The target is an acetyl-CoA sensor PanZ family protein from Halomonas.

Target sequence: MPVTLQHVDQTRWTQDPQARHDLIRIYRDADPACLAPEAAEAFVAEHLRAGNGFACALFNARLLGAVAVTSTADGTWQLSHLCVRAETRGRGVATRLLALVAADARTRAHRRLGVASPTSAEGALYARLGHEVDGDGRVLTGTPEEAP

Starting minibinder sequence: DLDELEEIFADIEAARDSPDVDDDSFDIKIEMLQSYARQLGMPVDEEPEFESRRERLEAILEEVREFLEERERQ

The predicted pose of the binder on its target:
């Protein structure tokens, strides 16, 4: 699927009703393989209110996947809650989104990637997508599979 | 690719008779269907106005069905 990267911060959340709707639906109606939060709207609102953001997969003006991003003082983007809409299951949206985030972090934002507080289920998800999680729960900053 | 178009087409056909699939989910599925069809060369004209979402859905499915059948004949 031809997805592009769109960051969602509190400004876009406030000013773009379609993006707000889509981001809530991503976490509420996530593919069952994703580790979605229990209360999708509250999670998103709190994450944005704290000054953090989401990196989203944009397809034809719709957000179909998202990962929560927290910037740390050491210049790392810590990733959590990588989820996609159930309707996109098996179409590579999560893998593509992670590749786009890794490329954007490296080339535009000059940030390292990490995994904030990974559980074993999160570690399995990142491993399935082609990234390694070490004993400290970090996503190793190798190049993901070649960008298409 | 053609396999992905056929998969989403079949998914939409199964979903249209399901009471559990809401309008938002259908809108996403239709966007995917049209995107895959366009990638395979189906011409896309500006969509006419329809009286209902059901009429729009059926028109799009019929257009894609005809496109798929034409490719099988070739």
């Amino acid at each position: 699927m031809p997805v592009t990267l769109q960051h969602v911060d509190q400004t876009r959340w406030t000013q773009d009703p379609q993006a707000r709707h889509d981001l809530i639906r991503i976490y509420r109606d996530a593919d069952p393989a994703c580790l979605a939060p229990e209360a999708a709207e509250a999670f998103v609102a709190e994450h944005l209110r704290a000054g953090n953001g989401f990196a989203c997969a944009l397809f034809n003006a719709r957000l179909l996947g998202a990962v929560a991003v927290t910037s740390t003082a050491d210049g790392t983007w810590q990733l959590s809650h990588l989820c996609v809409r159930a309707e996109t299951r098996g179409r590579g949206v999560a893998t593509r989104l992670l590749a786009l985030v890794a490329a954007d972090a490296r080339t535009r934002a000059h940030r390292r990637l990490g995994v904030a507080s990974p559980t074993s289920a999160e570690g399995a998800l990142y491993a399935r997508l082609g990234h390694e999680v070490d004993g400290d729960g970090r996503v190793l900053t190798g190049t993901p599979e070649e960008a298409p | 690719d053609l396999d992905e178009l056929e998969e989403i087409f079949a998914d939409i056909e199964a979903a249209r008779d399901s009471p559990d699939v809401d309008d938002d989910s259908f809108d996403i599925k239709i966007e995917m269907l049209q995107s895959y069809a366009r990638q395979l060369g189906m011409p896309v004209d500006e969509e006419p106005e329809f009286e209902s979402r059901r009429e729009r859905l059926e028109a799009i499915l019929e257009e894609v069905r005809e496109f798929l059948e034409e490719r099988e004949r070739q």

All structures and binding effects here are computed, and would need experiments to confirm them.

## Mutant 1: E7D, I28L, E31M

In simulations of the complex, the E7D, I28L, E31M mutant is predicted to bind about as favorably as the starting design, which remains the template for further changes. On the binder's second helix, L28 keeps isoleucine's contacts with target L64 and E87 and adds R62 and R85. M31 trades a hydrogen bond to target N60 for packing against F59, N60, R62 and L64. On the first helix, D7 loses a faint contact with target R91. The gains and losses may cancel.

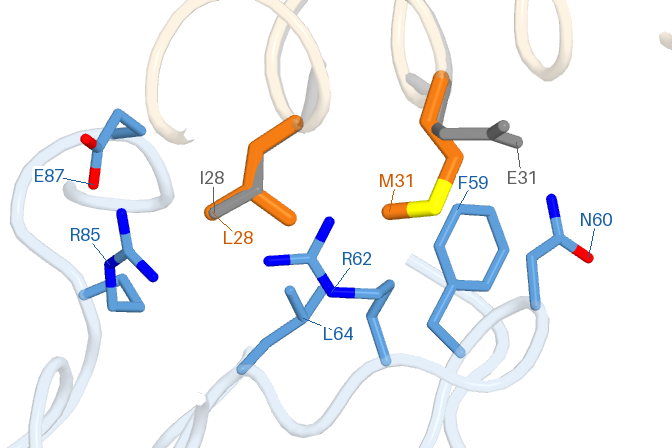
I28L and E31M near target F59, N60, R62 and L64, with old side chains gray, new ones orange and target residues blue. Throughout, dashed lines are the polar contacts of just the one model drawn; the discussion ignores those that don't recur across predictions.

## Mutant 2: D22A, Y36F

Together, D22A and Y36F are expected to weaken the complex. Alanine removes the salt bridge from binder loop residue D22 to target R25, although the binder's neighboring D23 forms one instead. On helix 2, F36 lies against target M1 and R91 as tyrosine did, making the lost loop charge the likelier cause.

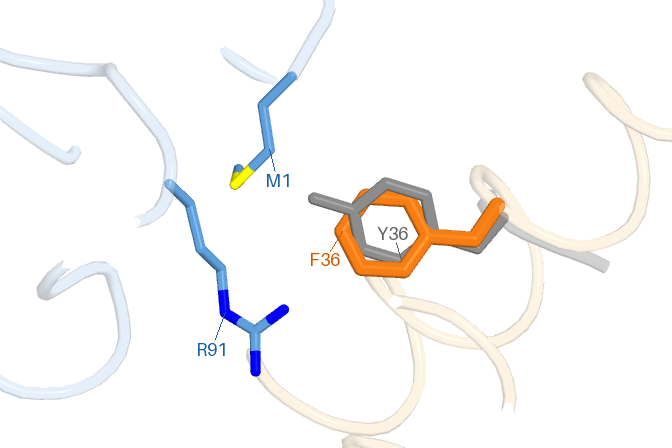
Y36F beside target M1 and R91.

## Mutant 3: A15I, D24E, Y36F

Making A15I, D24E and Y36F in the binder strengthens predicted binding, and this mutant becomes the template. On helix 2, E24 keeps aspartate's salt bridges to target R25, R62 and R85, and now rests against target H21 as well as hydrogen bonding to it. Glutamate's extra carbon may help it settle among the arginines.

Elsewhere, binder E7 and E31 gain salt bridges to target R91 and R62, respectively. Binder I15 makes no lasting contact, and F36 keeps only target M1. D24E is a plausible source of the gain, but it is never tested alone.

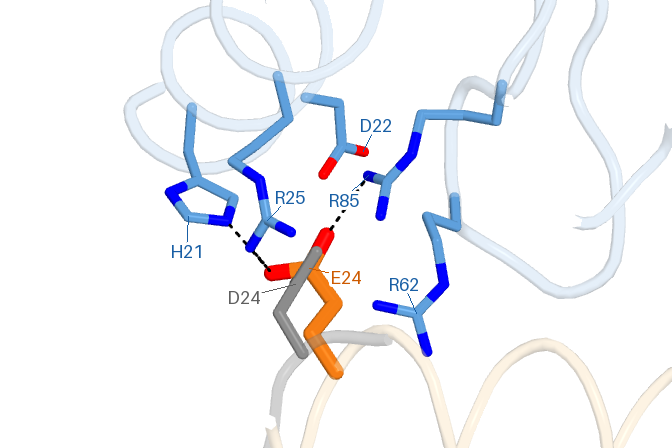
D24E among target H21, D22, R25, R62 and R85.

## Mutant 4: E24D, I28H, E31P

The E24D, I28H, E31P mutant is predicted to bind far less favorably than the template, and no reliable bound structure emerges. Histidine replaces the binder's nonpolar contact with target R62, L64 and E87. Proline removes the acid that engaged target N60 and R62, and probably distorts helix 2. Since the starting design docks with aspartate at 24, these two changes are the stronger suspects.

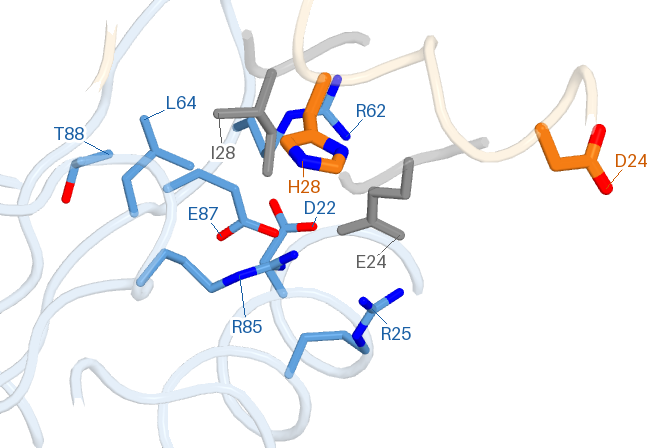
E24D and I28H overlaid on the template's pose, near target R25, R62, L64, R85 and E87.

## Mutant 5: E4A, I60V

E4A with I60V is expected to loosen the complex. On helix 1, binder E4 forms a salt bridge with target R91, which alanine only grazes. Position 60, on helix 3, has no lasting target contact with either side chain. The lost charge pair may explain the drop, though valine could also affect the binder's own fold.

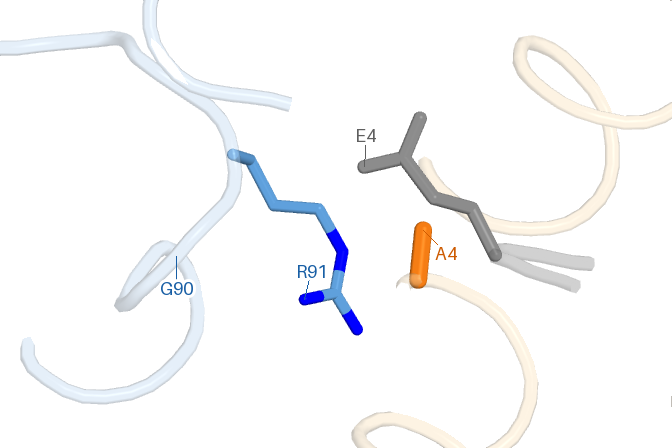
E4A next to target G90 and R91.

## Mutant 6: I8Q, M32F, F36M

Introducing I8Q, M32F and F36M weakens modelled binding. Binder Q8 hydrogen bonds to target R91 where isoleucine packed against it. F32 spreads over target F59, L64, T88, R91 and V93 but gives up methionine's contacts with M1 and E87, and binder M36 also lets go of target M1. The salt bridges from binder E4 and E7 to R91 disappear, as does the hydrogen bond from binder E31 to target N60. The rigid ring may be gaining contacts at its neighbors' expense.

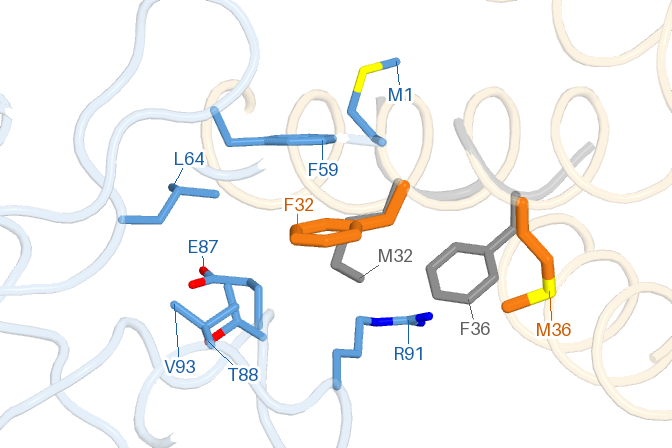
M32F and F36M with target M1, F59, L64, T88, R91 and V93.

## Mutant 7: D22F, M32R

In simulations, the D22F, M32R mutant is predicted to bind much less favorably than the template and cannot be placed with confidence. Phenylalanine removes the loop acid that paired with target R25. Arginine puts a positive charge where methionine nestled against target M1, E87 and T88. Both changes make the binder more positive, which probably suits this arginine-rich surface poorly.

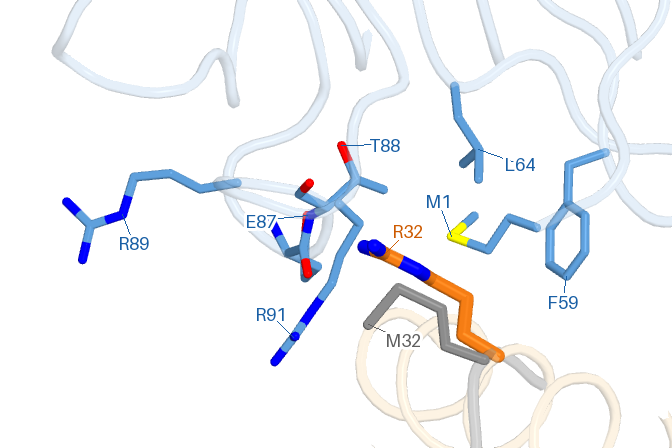
M32R overlaid on the template's pose, near target M1, F59, E87, T88 and R91.

## Mutant 8: K29W, Q39L

K29W and Q39L, both on helix 2, are expected to weaken the complex greatly. W29 leans on target E87 as lysine did, while L39 loses glutamine's light touch on target M1 and P2. Binder E31 loses its hydrogen bond to target N60, binder F36 leaves M1, and binder D11 replaces E4 as a partner of target R91. The bulky tryptophan may shift the helix, but the contacts do not clearly explain so large a drop.

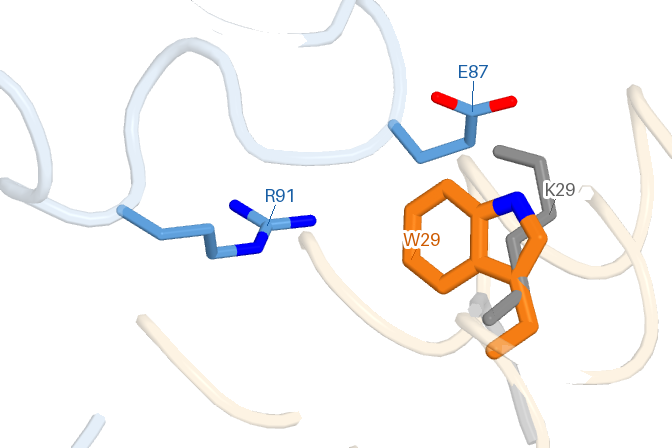
K29W beside target E87 and R91.

## Mutant 9: E4A, E7S, E31N

Putting E4A, E7S and E31N into the binder sharply reduces predicted binding. Positions 4 and 7 lose their salt bridges to target R91, though serine offers a hydrogen bond and binder D11 supplies a new bridge. N31 merely brushes target F59 and N60, where glutamate held N60 and R62. Removing three acids probably costs too much attraction to this positive surface.

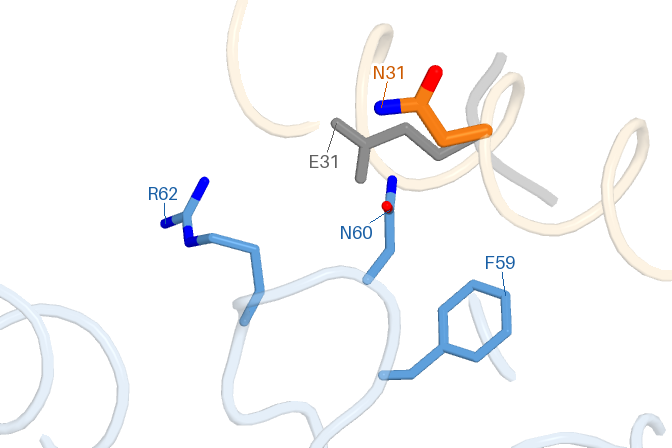
E31N near target F59, N60 and R62.

## Mutant 10: E7N, E31D, Q39R

The E7N, E31D, Q39R mutant is predicted to bind less favorably than the template. Binder D31 keeps the hydrogen bond to target N60 and meets F59, but loses the salt bridge to R62, perhaps because aspartate is too short. Binder N7 no longer engages target R91, and binder R39 only skims target M1, much as glutamine did.

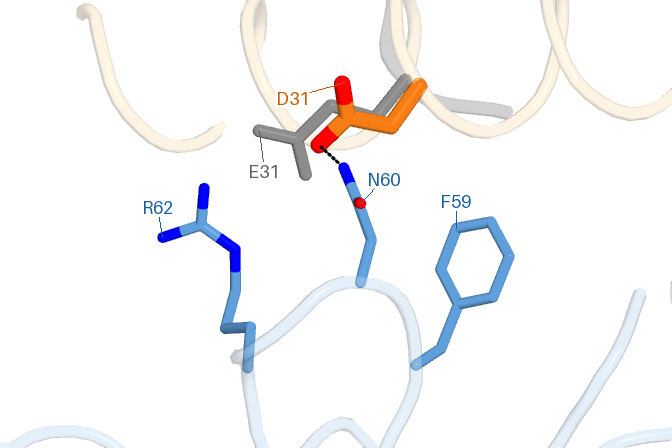
E31D near target F59, N60 and R62.

## Mutant 11: I8H, D22E, E24W

I8H, D22E and E24W are expected to destabilize the complex severely, leaving no trustworthy pose to inspect. The loop keeps its charge at 22, while histidine replaces the binder's nonpolar contact with target R91. The likeliest problem is position 24, where a large neutral ring cannot reproduce glutamate's salt bridges to target R25, R62 and R85.

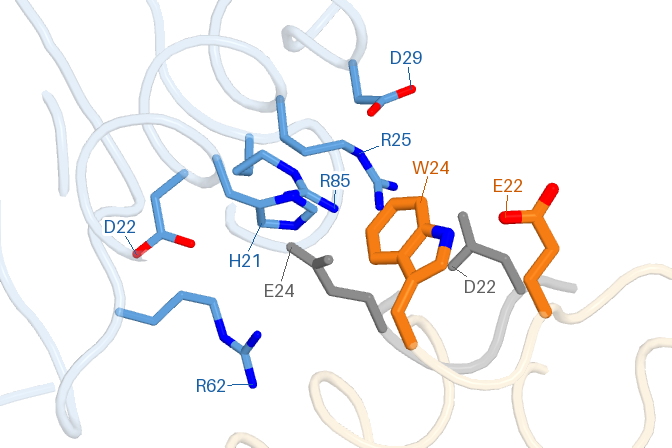
Binder changes E24W and D22E overlaid on the template's pose, near target H21, R25, R62 and R85.

## Mutant 12: E7Q, E24K, I28P

Combining E7Q, E24K and I28P greatly weakens computed binding, and the binder's position becomes uncertain. Lysine at 24 would face the target arginines that attracted glutamate, and is probably repelled. Proline at 28 removes the side chain that met target L64 and may kink helix 2, while glutamine at 7 cannot form a salt bridge with target R91.

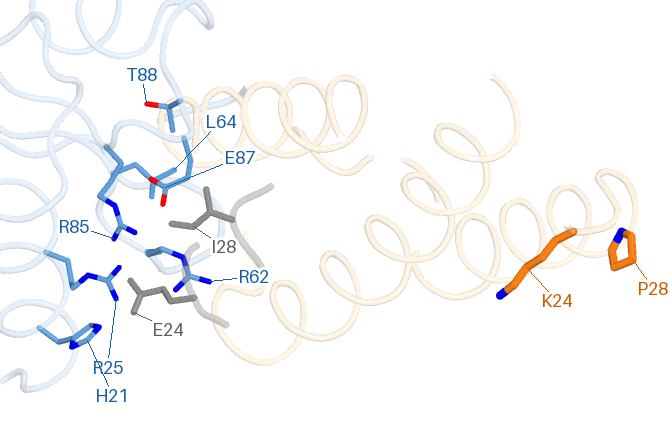
E24K and I28P overlaid on the template's pose, near target R25, R62, L64, R85 and E87.

## Mutant 13: E4Y, E24Q, E31H

In simulations, the E4Y, E24Q, E31H mutant is predicted to bind far less favorably than the template, with no dependable docking. The replaced glutamates all formed salt bridges, together covering target R25, R62, R85 and R91. Glutamine has nearly glutamate's shape, which hints that charge matters at 24, though the three changes cannot be separated.

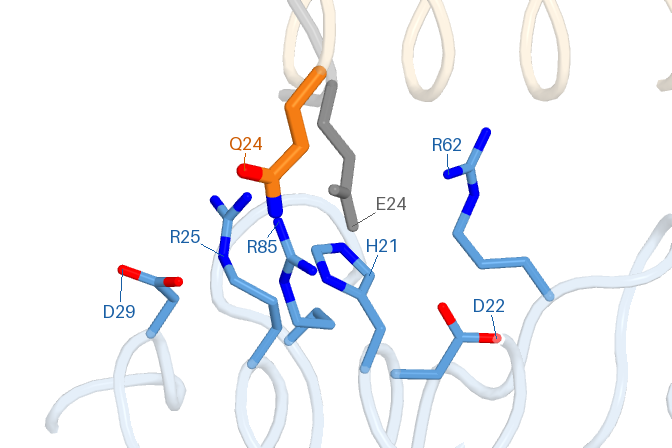
E24Q overlaid on the template's pose, among target H21, R25, R62 and R85.

## Mutant 14: I8W, K29L

I8W and K29L are expected to strengthen the complex, and both carry forward into a new template. Binder W8 meets target R91 as isoleucine did, but an aromatic ring offers arginine a broader surface and possibly a cation–π interaction. L29 keeps lysine's packing against target E87 while removing a positive charge near a positive patch.

Also on helix 1, binder D11 gains a salt bridge to target R89 and binder I15 reaches E87. Binder M32 regains its contact with R91. These gains appear to outweigh losing the bridges from binder E4 and E7 to R91, and the contact between binder F36 and target M1. Either change, or both, could be responsible.

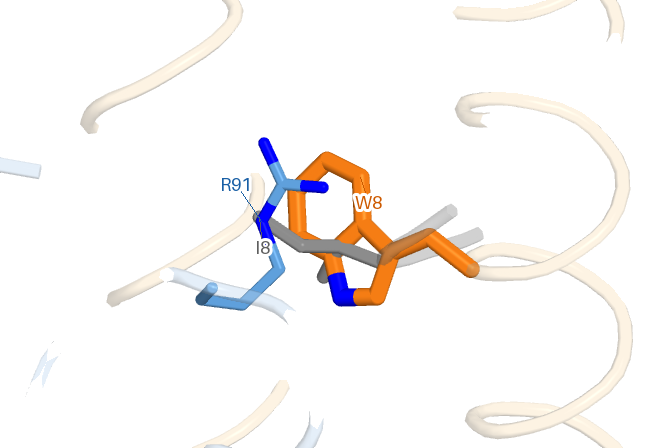
I8W beside target R91, with the earlier binder overlaid on the mutant's pose.

## Mutant 15: E24Q, S25E

Making E24Q and S25E in the binder cuts predicted binding steeply, and no convincing pose remains. Glutamine neutralizes the acid held by target R25, R62 and R85, and adding an acid next door does not compensate. Binder S25 had hydrogen bonded to target E87, so a glutamate there probably meets repulsion.

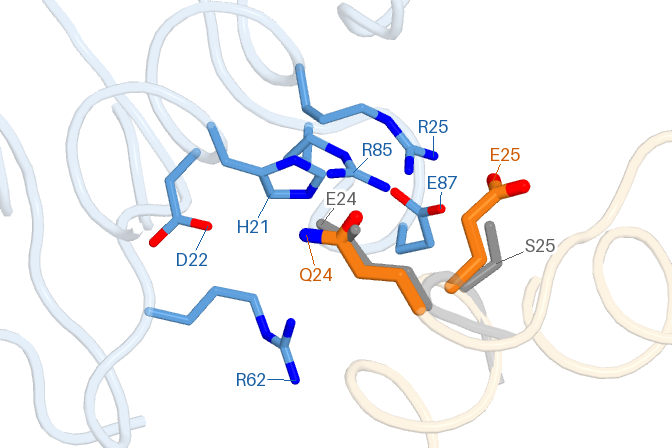
E24Q and S25E overlaid on the template's pose, near target R25, R62, R85 and E87.

## Mutant 16: D11H, I28Y, L29S

The D11H, I28Y, L29S mutant binds much less favorably than the template in the modelled complex. Binder H11 touches target R89 without the salt bridge, and the small S29 hardly reaches target E87. Y28 keeps isoleucine's partners and adds target R85, but binder E31 loses its bridge to target R62, possibly through crowding. A new hydrogen bond from binder W8 to the backbone of E87 does not appear to cover these losses.

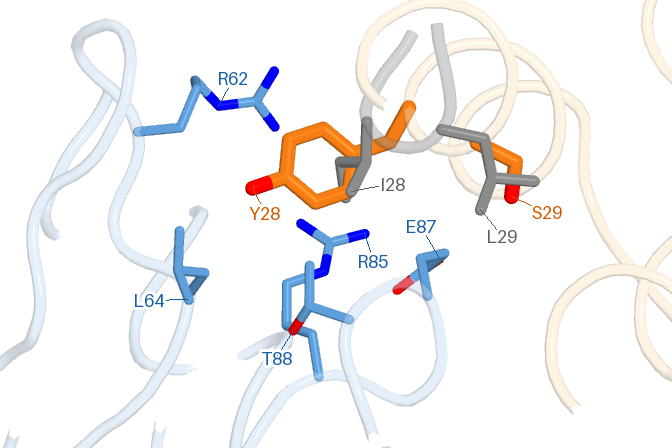
I28Y and L29S with target R62, L64, R85, E87 and T88.

## Mutant 17: D11S, E24Q

D11S with E24Q is expected to weaken the complex drastically, with no credible bound arrangement. Serine removes the acid paired with target R89, and glutamine removes the one amid R25, R62 and R85. Every mutant lacking an acid at binder position 24 has lost its pose, which suggests an anchoring role, although each carries other changes too.

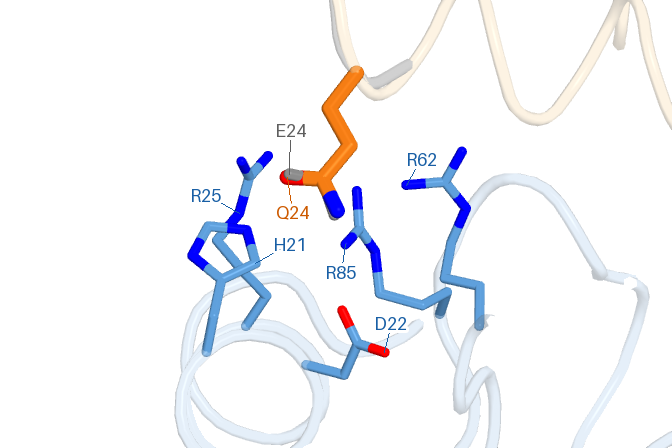
E24Q overlaid on the template's pose, facing target H21, D22, R25, R62 and R85.

## Mutant 18: W8L, V21S, R53P

Introducing W8L, V21S and R53P lowers predicted binding. L8 still lies against target R91, and binder D11 switches its salt bridge from target R89 to R91. Binder positions 21, in the loop, and 53, on helix 3, make no stable target contact before or after. Losing the aromatic ring may matter, but serine or proline could also unsettle the binder's fold.

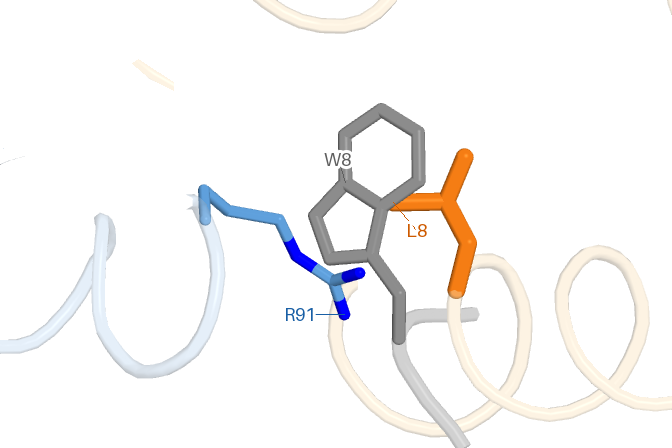
W8L beside target R91.

## Mutant 19: I15Y, Q39I

In simulations, the I15Y, Q39I mutant is predicted to bind far less favorably than the template. Y15 contacts target E87 as isoleucine did, and I39 loses a glancing contact with target M1 and P2. Target R62 now rests against binder E24 but parts from binder I28 and loses its salt bridge with binder E31. The larger ring may nudge the binder out of place, though the contacts only partly explain the size of the loss.

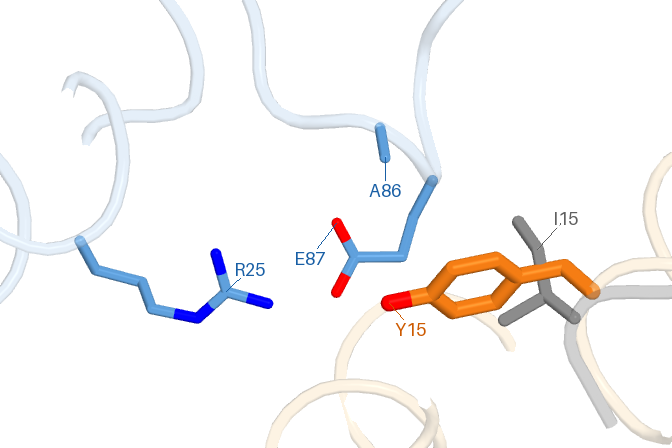
I15Y near target R25, A86 and E87.

## What this target wants

The best design overall is mutant 14, which carries I8W, A15I, D24E, K29L and Y36F and is predicted to bind far better than the start.

Final sequence: DLDELEEWFADIEAIRDSPDVDDESFDILIEMLQSFARQLGMPVDEEPEFESRRERLEAILEEVREFLEERERQ

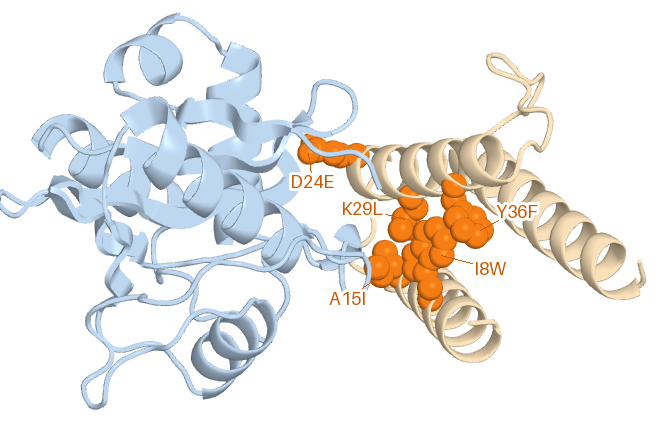
The final complex, with the target pale blue, the binder pale orange and the side chains that differ from the start as orange spheres.

The predictions favor a binder that meets the target's arginines with well-placed acids. The central one appears to be glutamate at binder position 24, which reaches target H21, R25, R62 and R85. It is supported by glutamate at 31 for target N60 and R62, aspartate at 22 for target R25, and aspartate at 11 for target R89.

Between these charges, the favored side chains are mostly nonpolar and moderate in size. Binder I28 covers target R62, L64 and E87, while the flexible binder M32 fits among target M1, F59, T88 and R91. Binder I15 and L29 flank E87, which also takes a hydrogen bond from binder S25. A large ring appears welcome at binder position 8, against target R91.

The predictions argue against removing or reversing the charge at 24, shortening or neutralizing the acid at 31 without compensating packing, placing arginine at 32, and putting proline in the binding helix. Mutants with bulky aromatics at 15, 28, 29 or 32 also fare worse, even when they add contacts. Because every mutant combines several changes, these preferences for individual positions remain inferences.